Side-chain swaps in a minibinder against a TIGR03067 domain-containing protein

A binder to this site on the TIGR03067 domain-containing protein from Planctomycetia faced a mixed surface, where nonpolar side chains lay among charged groups and exposed backbone. Covering nonpolar surface is generally favorable, but a polar group stripped of its water needs a new partner. The chemical problem was to meet both demands with a helical minibinder of 90 residues.

Target sequence: MKSTLFTFFVLAFCLGTMADDSKLGEVRSEADAKSRAIERELESFSGTWQIVDVQPPGITKEAKRLVFRKDRTYAALDAGDQELWAGTFDLDPTSTPKVWDHRSDEAKESGGDALGIYELDGDRLKVCCVVGVWKEKLWSGKPRPGEFKLPNADVVLELRRLGAGR

Starting binder sequence: SEEEEEEEDYQSLKSKGEELISYLEEEGLSSDSEIAQIIQRFKFKKDLYESSKKFSKSGSSFSFAISVALENMRQYVKILAEIVEEHKKQ

Structure prediction before any mutation:
Amino acid sequence: MKSTLFTFFVLAFCLGTMADDSKLGEVRSEADAKSRAIERELESFSGTWQIVDVQPPGITKEAKRLVFRKDRTYAALDAGDQELWAGTFDLDPTSTPKVWDHRSDEAKESGGDALGIYELDGDRLKVCCVVGVWKEKLWSGKPRPGEFKLPNADVVLELRRLGAGR
Amino acid sequence: SEEEEEEEDYQSLKSKGEELISYLEEEGLSSDSEIAQIIQRFKFKKDLYESSKKFSKSGSSFSFAISVALENMRQYVKILAEIVEEHKKQ
Repeated sequence: MKSTLFTFFVLAFCLGTMADDSKLGEVRSEADAKSRAIERELESFSGTWQIVDVQPPGITKEAKRLVFRKDRTYAALDAGDQELWAGTFDLDPTSTPKVWDHRSDEAKESGGDALGIYELDGDRLKVCCVVGVWKEKLWSGKPRPGEFKLPNADVVLELRRLGAGR
Repeated sequence: SEEEEEEEDYQSLKSKGEELISYLEEEGLSSDSEIAQIIQRFKFKKDLYESSKKFSKSGSSFSFAISVALENMRQYVKILAEIVEEHKKQ
């Protein structure tokens, strides 16, 4: 009786300790996996993309191309490849839908940001976002969209990769 | 010019939105949580336009935020106008 209870108590204690270490190892492993998934996605996401559809029409004005780079910078270009605006972006391909957030260098001055989602399928990229302002860590805009549709999104773009592969 | 037309559009939307908000506040409707949220979103987009306009001449050739702010202000003014029109029928 005492021997069985003592053995069971020691086992339960070891299992509890192992479970705690397992949770810490699992959290670290998940963070590493997320970071590697982001880096892999940046390789596929990077390149020059032609804007082939804009909703609502005209909201991106003269922009014809978006360039995304592995260093998480981006630029919007006109038909003559003149830079119209630029900024930084972040991806989270582990979310459902996959997350695409961005802000122009200009928008940063006012705490502006755009919260969005994307779908990448080879040479086709669909993105959408809502635009707003962070005030003391509170978001002022509409929630991040769950679908590529107005009016929940502010903007929906369809893109096609230029030059096979980059 | 496009800049003058854009600014005229902004001023028209700002004026109309503020008129509708004043009506809703006078009628005691601005405390309704849904209406308060629309008012707050309109005010945020107004501030977004003004902040973005301030920086658009420092070497920037475009403000994506200006385009979005104007479109959203149009949407919110439309919603607020519909609420006011419905209330006036009562």

No experiment stands behind the structures or binding outcomes described here; all are computed predictions. Each variant was made from, and compared with, the best design so far, called the baseline. Swaps always refer to binder residues.

1. The Ser67Ala variant was predicted to bind about as well as the starting design, which remained the baseline. On helix 3, Ser67 had rested against target Ile59 and hydrogen-bonded to its backbone. Alanine kept the packing without the bond, while binder Ser61 gained contacts with target Trp85 and Glu106. The hydroxyl was apparently either dispensable or compensated for elsewhere.

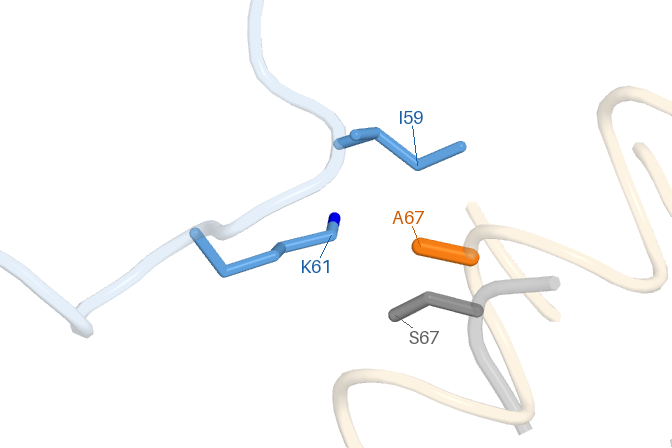
Ser67Ala beside target Ile59 and Lys61, with the old side chain in gray, the new one in orange and target residues in blue. In every panel, a dashed line is a polar contact in that particular model; only those that persist from model to model count as bonds in the text.

2. Given Val68Lys+Asn72Ala, the binder was expected to bind worse, and the pair was dropped. On helix 3, Val68 had nestled among target Ile59, Val131 and Asp154, and Asn72 had hydrogen-bonded to that aspartate. The variant could not be placed reliably on the target. A long, charged side chain in a partly nonpolar recess was a plausible cause, although the swaps were not separated.

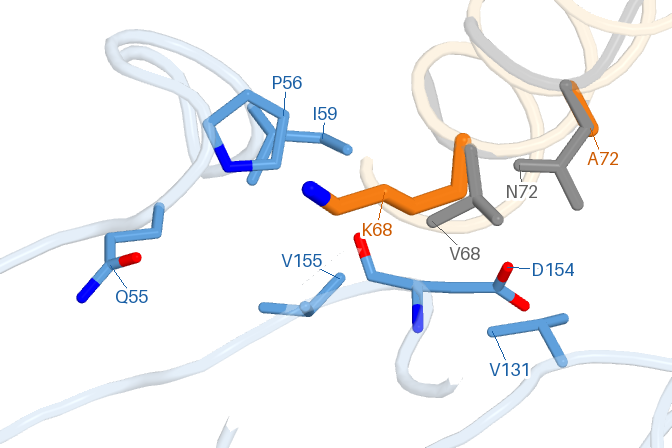
Val68Lys+Asn72Ala laid onto the earlier pose, near target Ile59, Val131 and Asp154.

3. Arg41Leu+Phe64Asp+Glu71Asp lowered the binder's predicted potency and was discarded. Arg41 on helix 2 had only grazed target Lys142. On helix 3, Glu71 had lain against target Pro56 and Ile59, and Phe64 against target Thr60, Trp85, His102, Cys129 and Val155. No dependable complex emerged. Replacing that enclosed ring with a carboxylate, which is costly to remove from water, seemed the likeliest problem, though it was not tested alone.

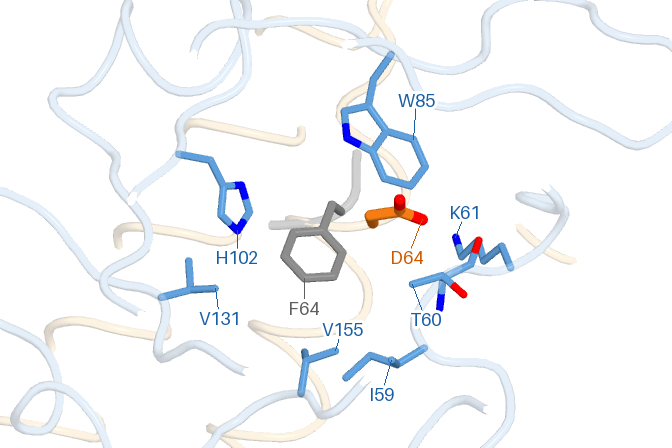
Phe64Asp laid onto the earlier pose, among target Thr60, Trp85, His102 and Val155.

4. For Val68Gly, the computed verdict was detrimental, so valine stayed. Glycine removed the side chain that had met target Ile59, Val131 and Asp154, and the binding geometry became uncertain. This single swap showed that position 68 mattered in its own right. Glycine probably left a cavity, and its flexibility may also have weakened helix 3.

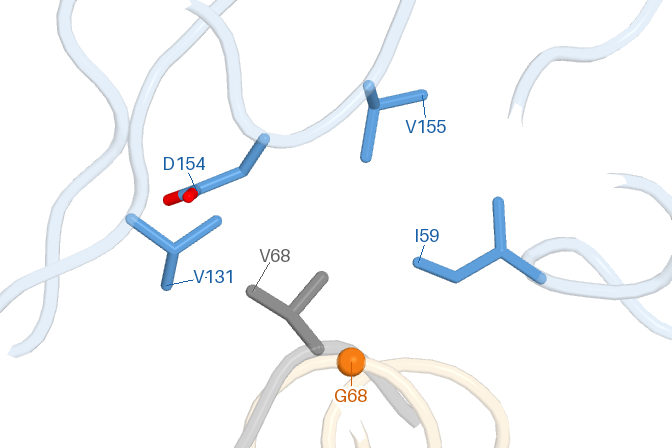
Val68Gly laid onto the earlier pose, with target Ile59, Val131, Asp154 and Val155.

5. The Ser51His variant was predicted to bind more avidly and became the baseline. Ser51 on helix 2 had brushed target Ser110. Histidine made similarly light contact with target Ser110 and Lys135, while binder Phe55 gained packing against target Ser110. The larger side chain may have helped close a gap, though its slight contacts hardly explained the gain.

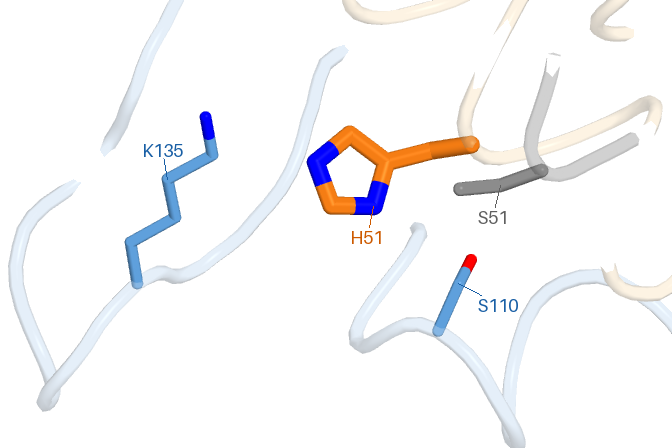
Ser51His beside target Ser110 and Lys135.

6. With Phe55His+Ser60Gly+Ser67Asn, the binder was expected to bind better, and all three swaps were carried forward. His55 on helix 2 leaned on target Ser110 as phenylalanine had, and loop position 60 made no lasting contact in either form. Asn67 preserved the hydrogen bond to the backbone of target Ile59 and also reached target Lys61. Elsewhere, binder Arg41, Asp47 and Tyr76 formed polar links to target Asn152, Lys135 and Lys142, respectively. The benefit may have been spread across the interface, and no single swap could be credited.

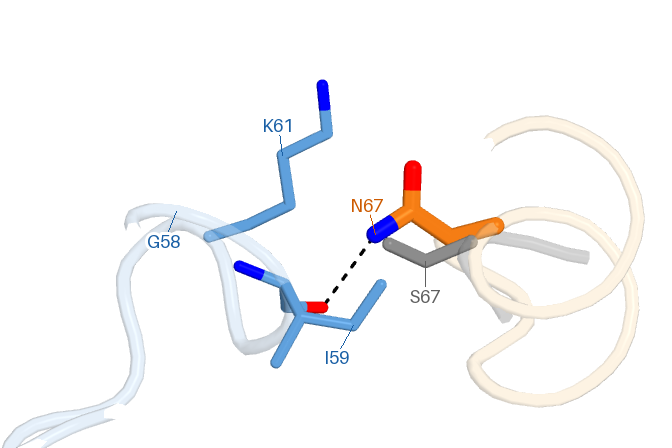
Ser67Asn beside target Gly58, Ile59 and Lys61.

7. Val68Ile rendered the binder far less potent in the prediction and was rejected. Isoleucine touched the same target residues as valine, Ile59, Val131 and Asp154, so the contacts did not explain so large a loss. Taken with the glycine result, it suggested a tight steric fit in which even one extra methylene group was too much.

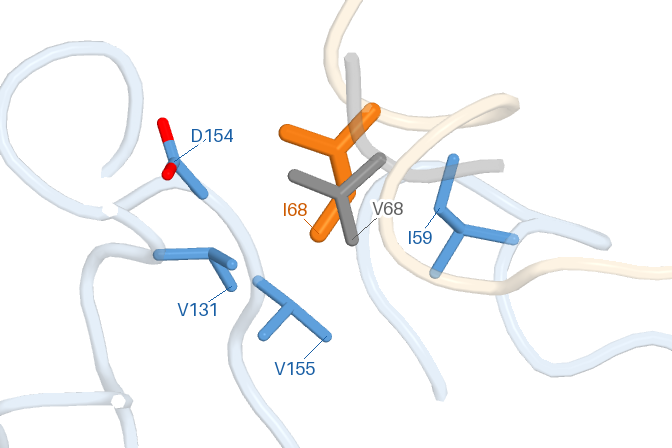
Val68Ile among target Ile59, Val131, Asp154 and Val155.

8. The computed verdict on Phe44His+His51Phe+Phe62Leu was strongly detrimental, and the baseline stood. On helix 2, Phe44 had covered target Ser140 and Gly141, whereas histidine met only the serine, hydrogen-bonding to its backbone. Phe51 still lay against target Ser110 and Val133 but lost histidine's bond to the Ser110 backbone. On helix 3, position 62 left target Lys61 and Trp85 for Glu106 and Ala107. The whole binder shifted, and its Arg41 and Leu48 lost contacts, which may have outweighed the new hydrogen bonds.

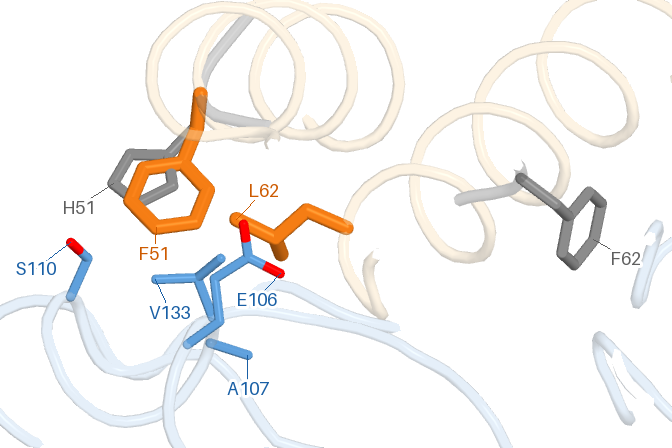
Phe62Leu and His51Phe near target Glu106, Ala107, Ser110 and Val133, with the old binder laid onto the new pose.

9. The Phe44Leu+Asn72Ser variant was predicted to bind more avidly than the baseline and replaced it. Leu44 kept contact with target Gly141 but gave up Ser140. Asn72 had by now only skimmed target Lys142 and Asp154, and serine skimmed just the aspartate. Binder Lys57 gained a salt bridge to target Glu109, while that between binder Asp47 and target Lys135 disappeared. Smaller side chains perhaps let the helices settle better, but the contacts offered no clear cause.

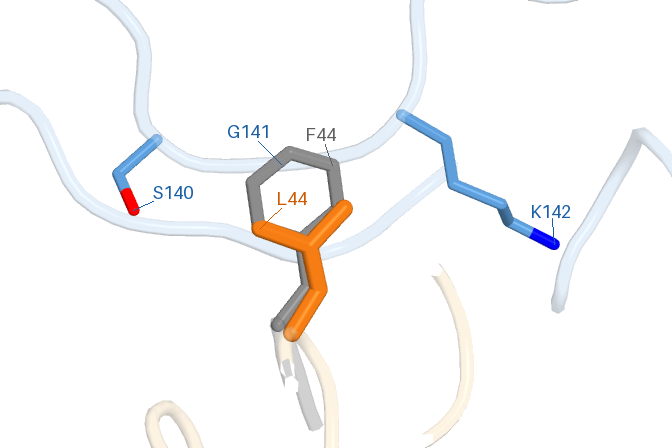
Phe44Leu beside target Ser140, Gly141 and Lys142.

10. Given Ala65Leu, the binder was expected to bind worse, so alanine was retained. Ala65 on helix 3 had scarcely reached target Val131. Leucine pressed against both Val131 and Ala107 of the target, but binder His51 lost its packing with target Ser110, as did binder Phe64 with target Val155. The branched side chain seemed to win its contacts at the expense of others.

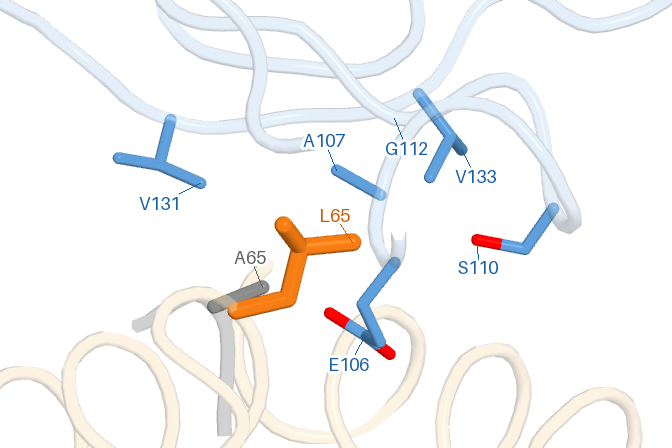
Ala65Leu near target Ala107, Ser110 and Val131.

11. Arg41Trp raised the binder's predicted potency and entered the baseline. Arginine had hydrogen-bonded to target Asn152 but held its positive charge close to target Lys142. Tryptophan lay against Lys142, Pro151 and Asn152 of the target. The swap probably relieved repulsion while offering a broad, flat surface to the proline ring and the lysine's hydrocarbon stem.

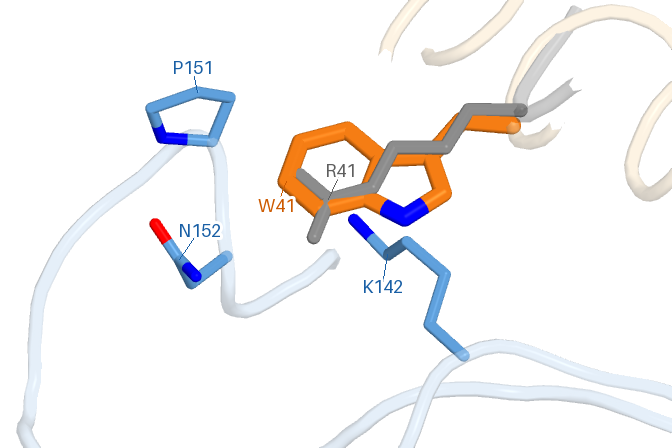
Arg41Trp beside target Lys142, Pro151 and Asn152.

12. For Trp41Tyr+Lys45Arg+His55Leu, the computed verdict was detrimental, and none was kept. Tyr41 stayed on target Lys142 but exchanged Pro151 and Asn152 for Pro143. On helix 2, Arg45 preserved lysine's salt bridge to target Asp154 and hydrogen bond to the target Val131 backbone, yet brought positive charge near target Lys142 again. Leu55 made only glancing contact with target Ser110, on which binder His51 also lost its hold. Any of these changes could have contributed.

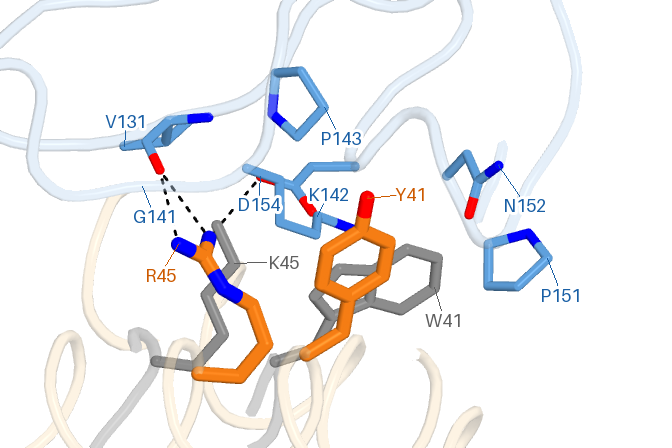
Lys45Arg and Trp41Tyr near target Val131, Lys142, Pro143, Pro151 and Asp154.

13. The Ala65Met variant was predicted to bind much as the baseline did and was not adopted. Where alanine had only brushed target Val131, methionine lay against target Ala107, Gly112 and Val131. Its flexible, unbranched chain may have fitted where leucine's did not, but the extra contact brought no evident benefit.

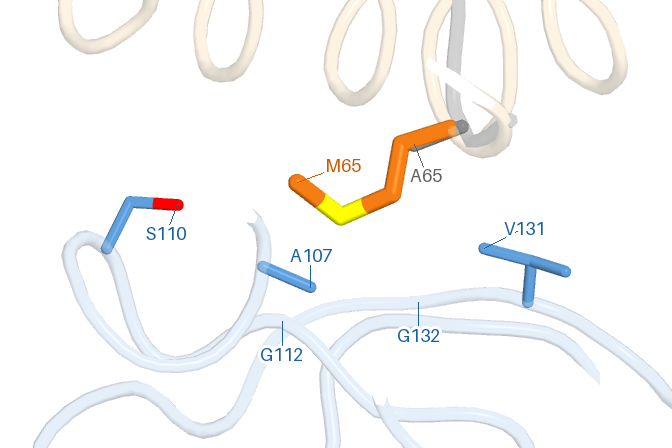
Ala65Met near target Ala107, Gly112 and Val131.

14. With Ser58Leu, the binder was expected to bind about the same, leaving the baseline unchanged. Ser58 on helix 2 had lacked a consistent partner. Leucine reached target Glu106, and binder Asn67 gained packing against target Lys61. A nonpolar side chain laid against a charged, probably exposed glutamate may have had little to gain.

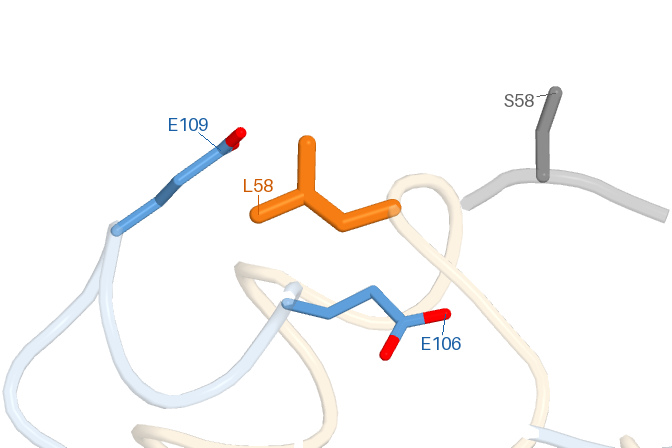
Ser58Leu near target Glu106 and Glu109, with the old binder laid onto the new pose.

15. Ser58Leu+Ala65Met+Gln75Leu rendered the binder more potent in the prediction, and this variant became the baseline. Leu58 lightly touched target Glu106, and Met65 rested on target Val131. On helix 3, Gln75 had grazed target Leu150 and Pro151, whereas leucine settled against the proline, a natural nonpolar pairing. Binder Ser61 also gained contacts with target Trp85 and Ser104. Because the first two swaps had each been neutral alone, the comparison pointed to Gln75Leu, although it may have needed the others.

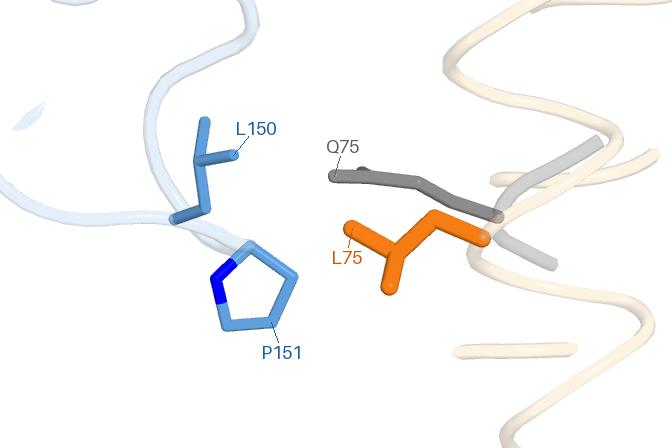
Gln75Leu beside target Leu150 and Pro151.

16. Asn67Val was computed to be inconsequential, and asparagine stayed. Asn67 had hydrogen-bonded to the backbone of target Gly58 and Ile59 and touched target Lys61. Valine gave up those bonds and rested against Ile59 and Lys61. As with alanine earlier, packing seemed able to stand in for hydrogen bonding at this position.

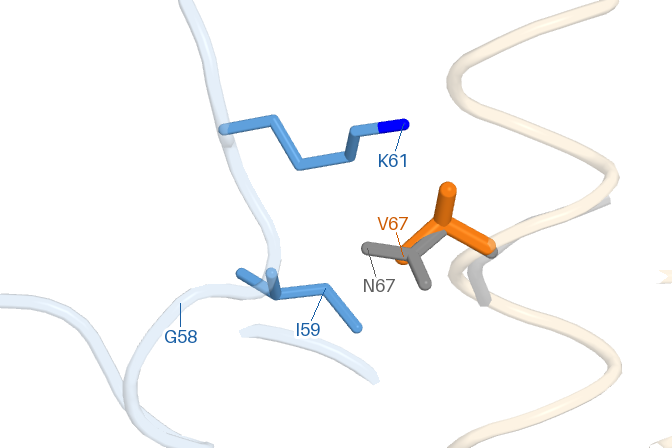
Asn67Val beside target Gly58, Ile59 and Lys61.

17. The Val68Trp+Ser72Glu variant was predicted to bind far less avidly and was discarded. Val68 had sat among target Ile59, Val131 and Asp154, with Ser72 just reaching the aspartate. The variant yielded no trustworthy arrangement from which to read new contacts. Tryptophan probably overfilled a space that had not tolerated isoleucine, and glutamate may have repelled target Asp154.

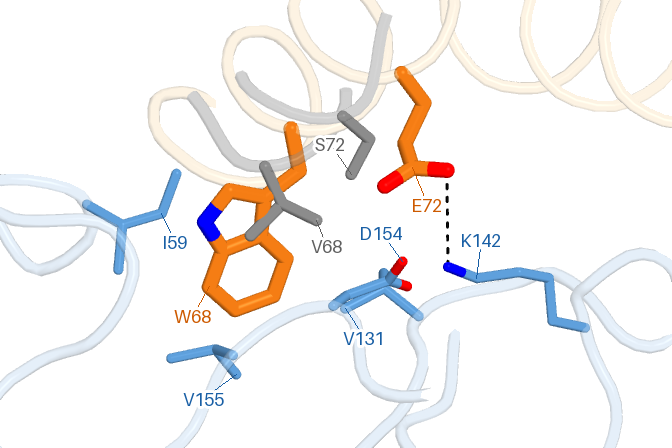
Val68Trp+Ser72Glu near target Ile59, Val131, Lys142 and Asp154.

18. Given His51Phe, the binder was expected to bind much as before, so histidine was retained. Phenylalanine lost the hydrogen bond to target Ser110 but still covered that residue and target Val133, adding Gly112. Binder His55 picked up a hydrogen bond to target Ser110. A ring at position 51 thus seemed to matter more than its polarity, which hinted that the loss in variant 8 had involved the accompanying swaps.

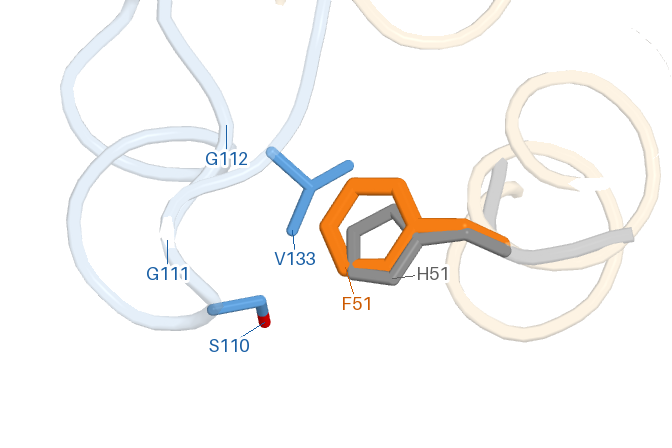
His51Phe near target Ser110, Gly111, Gly112 and Val133.

The best design overall was variant 15, which had a confidently modelled interface and was predicted to bind far better than the start. It carried Arg41Trp+Phe44Leu+Ser51His+Phe55His+Ser58Leu+Ser60Gly+Ala65Met+Ser67Asn+Asn72Ser+Gln75Leu.

Final binder sequence: SEEEEEEEDYQSLKSKGEELISYLEEEGLSSDSEIAQIIQWFKLKKDLYEHSKKHSKLGGSFSFMINVALESMRLYVKILAEIVEEHKKQ

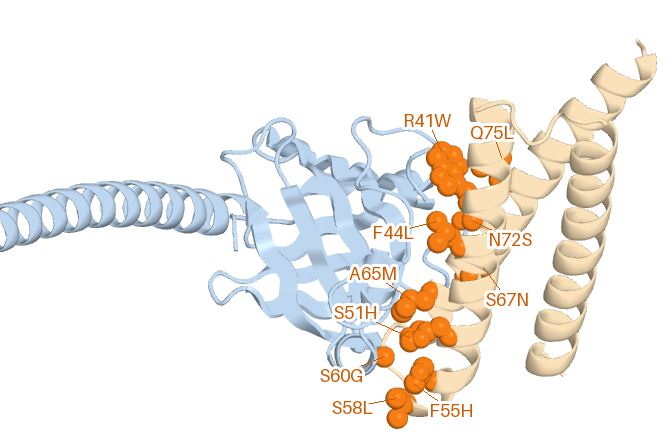
The whole final complex, with the target in pale blue, the binder in pale orange and side chains that differ from the start as orange spheres.

Against this target, the predictions favored a closely fitted nonpolar center on binder helix 3. Valine was preferred at position 68, among target Ile59, Val131 and Asp154. Binder Phe64 supplied an aromatic ring against target Ile59, Thr60, Trp85 and Val155, while binder Lys45 on helix 2 paired with target Asp154 and the Val131 backbone. Both looked worth keeping, though neither was swapped alone.

Around that center, the predictions favored tryptophan at binder position 41, against target Lys142 and Pro151, and a histidine or phenylalanine ring at 51, against target Ser110 and Val133. Binder Leu44, His55, Ser72 and Leu75 were supported only in combinations. Position 67 accepted small polar or nonpolar side chains, and position 65 accepted alanine or methionine. The predictions disfavored shrinking or enlarging Val68 and placing leucine at 65. Less directly, they argued against charge at 64 or 68, an acid beside target Asp154, and positive charge crowding target Lys142.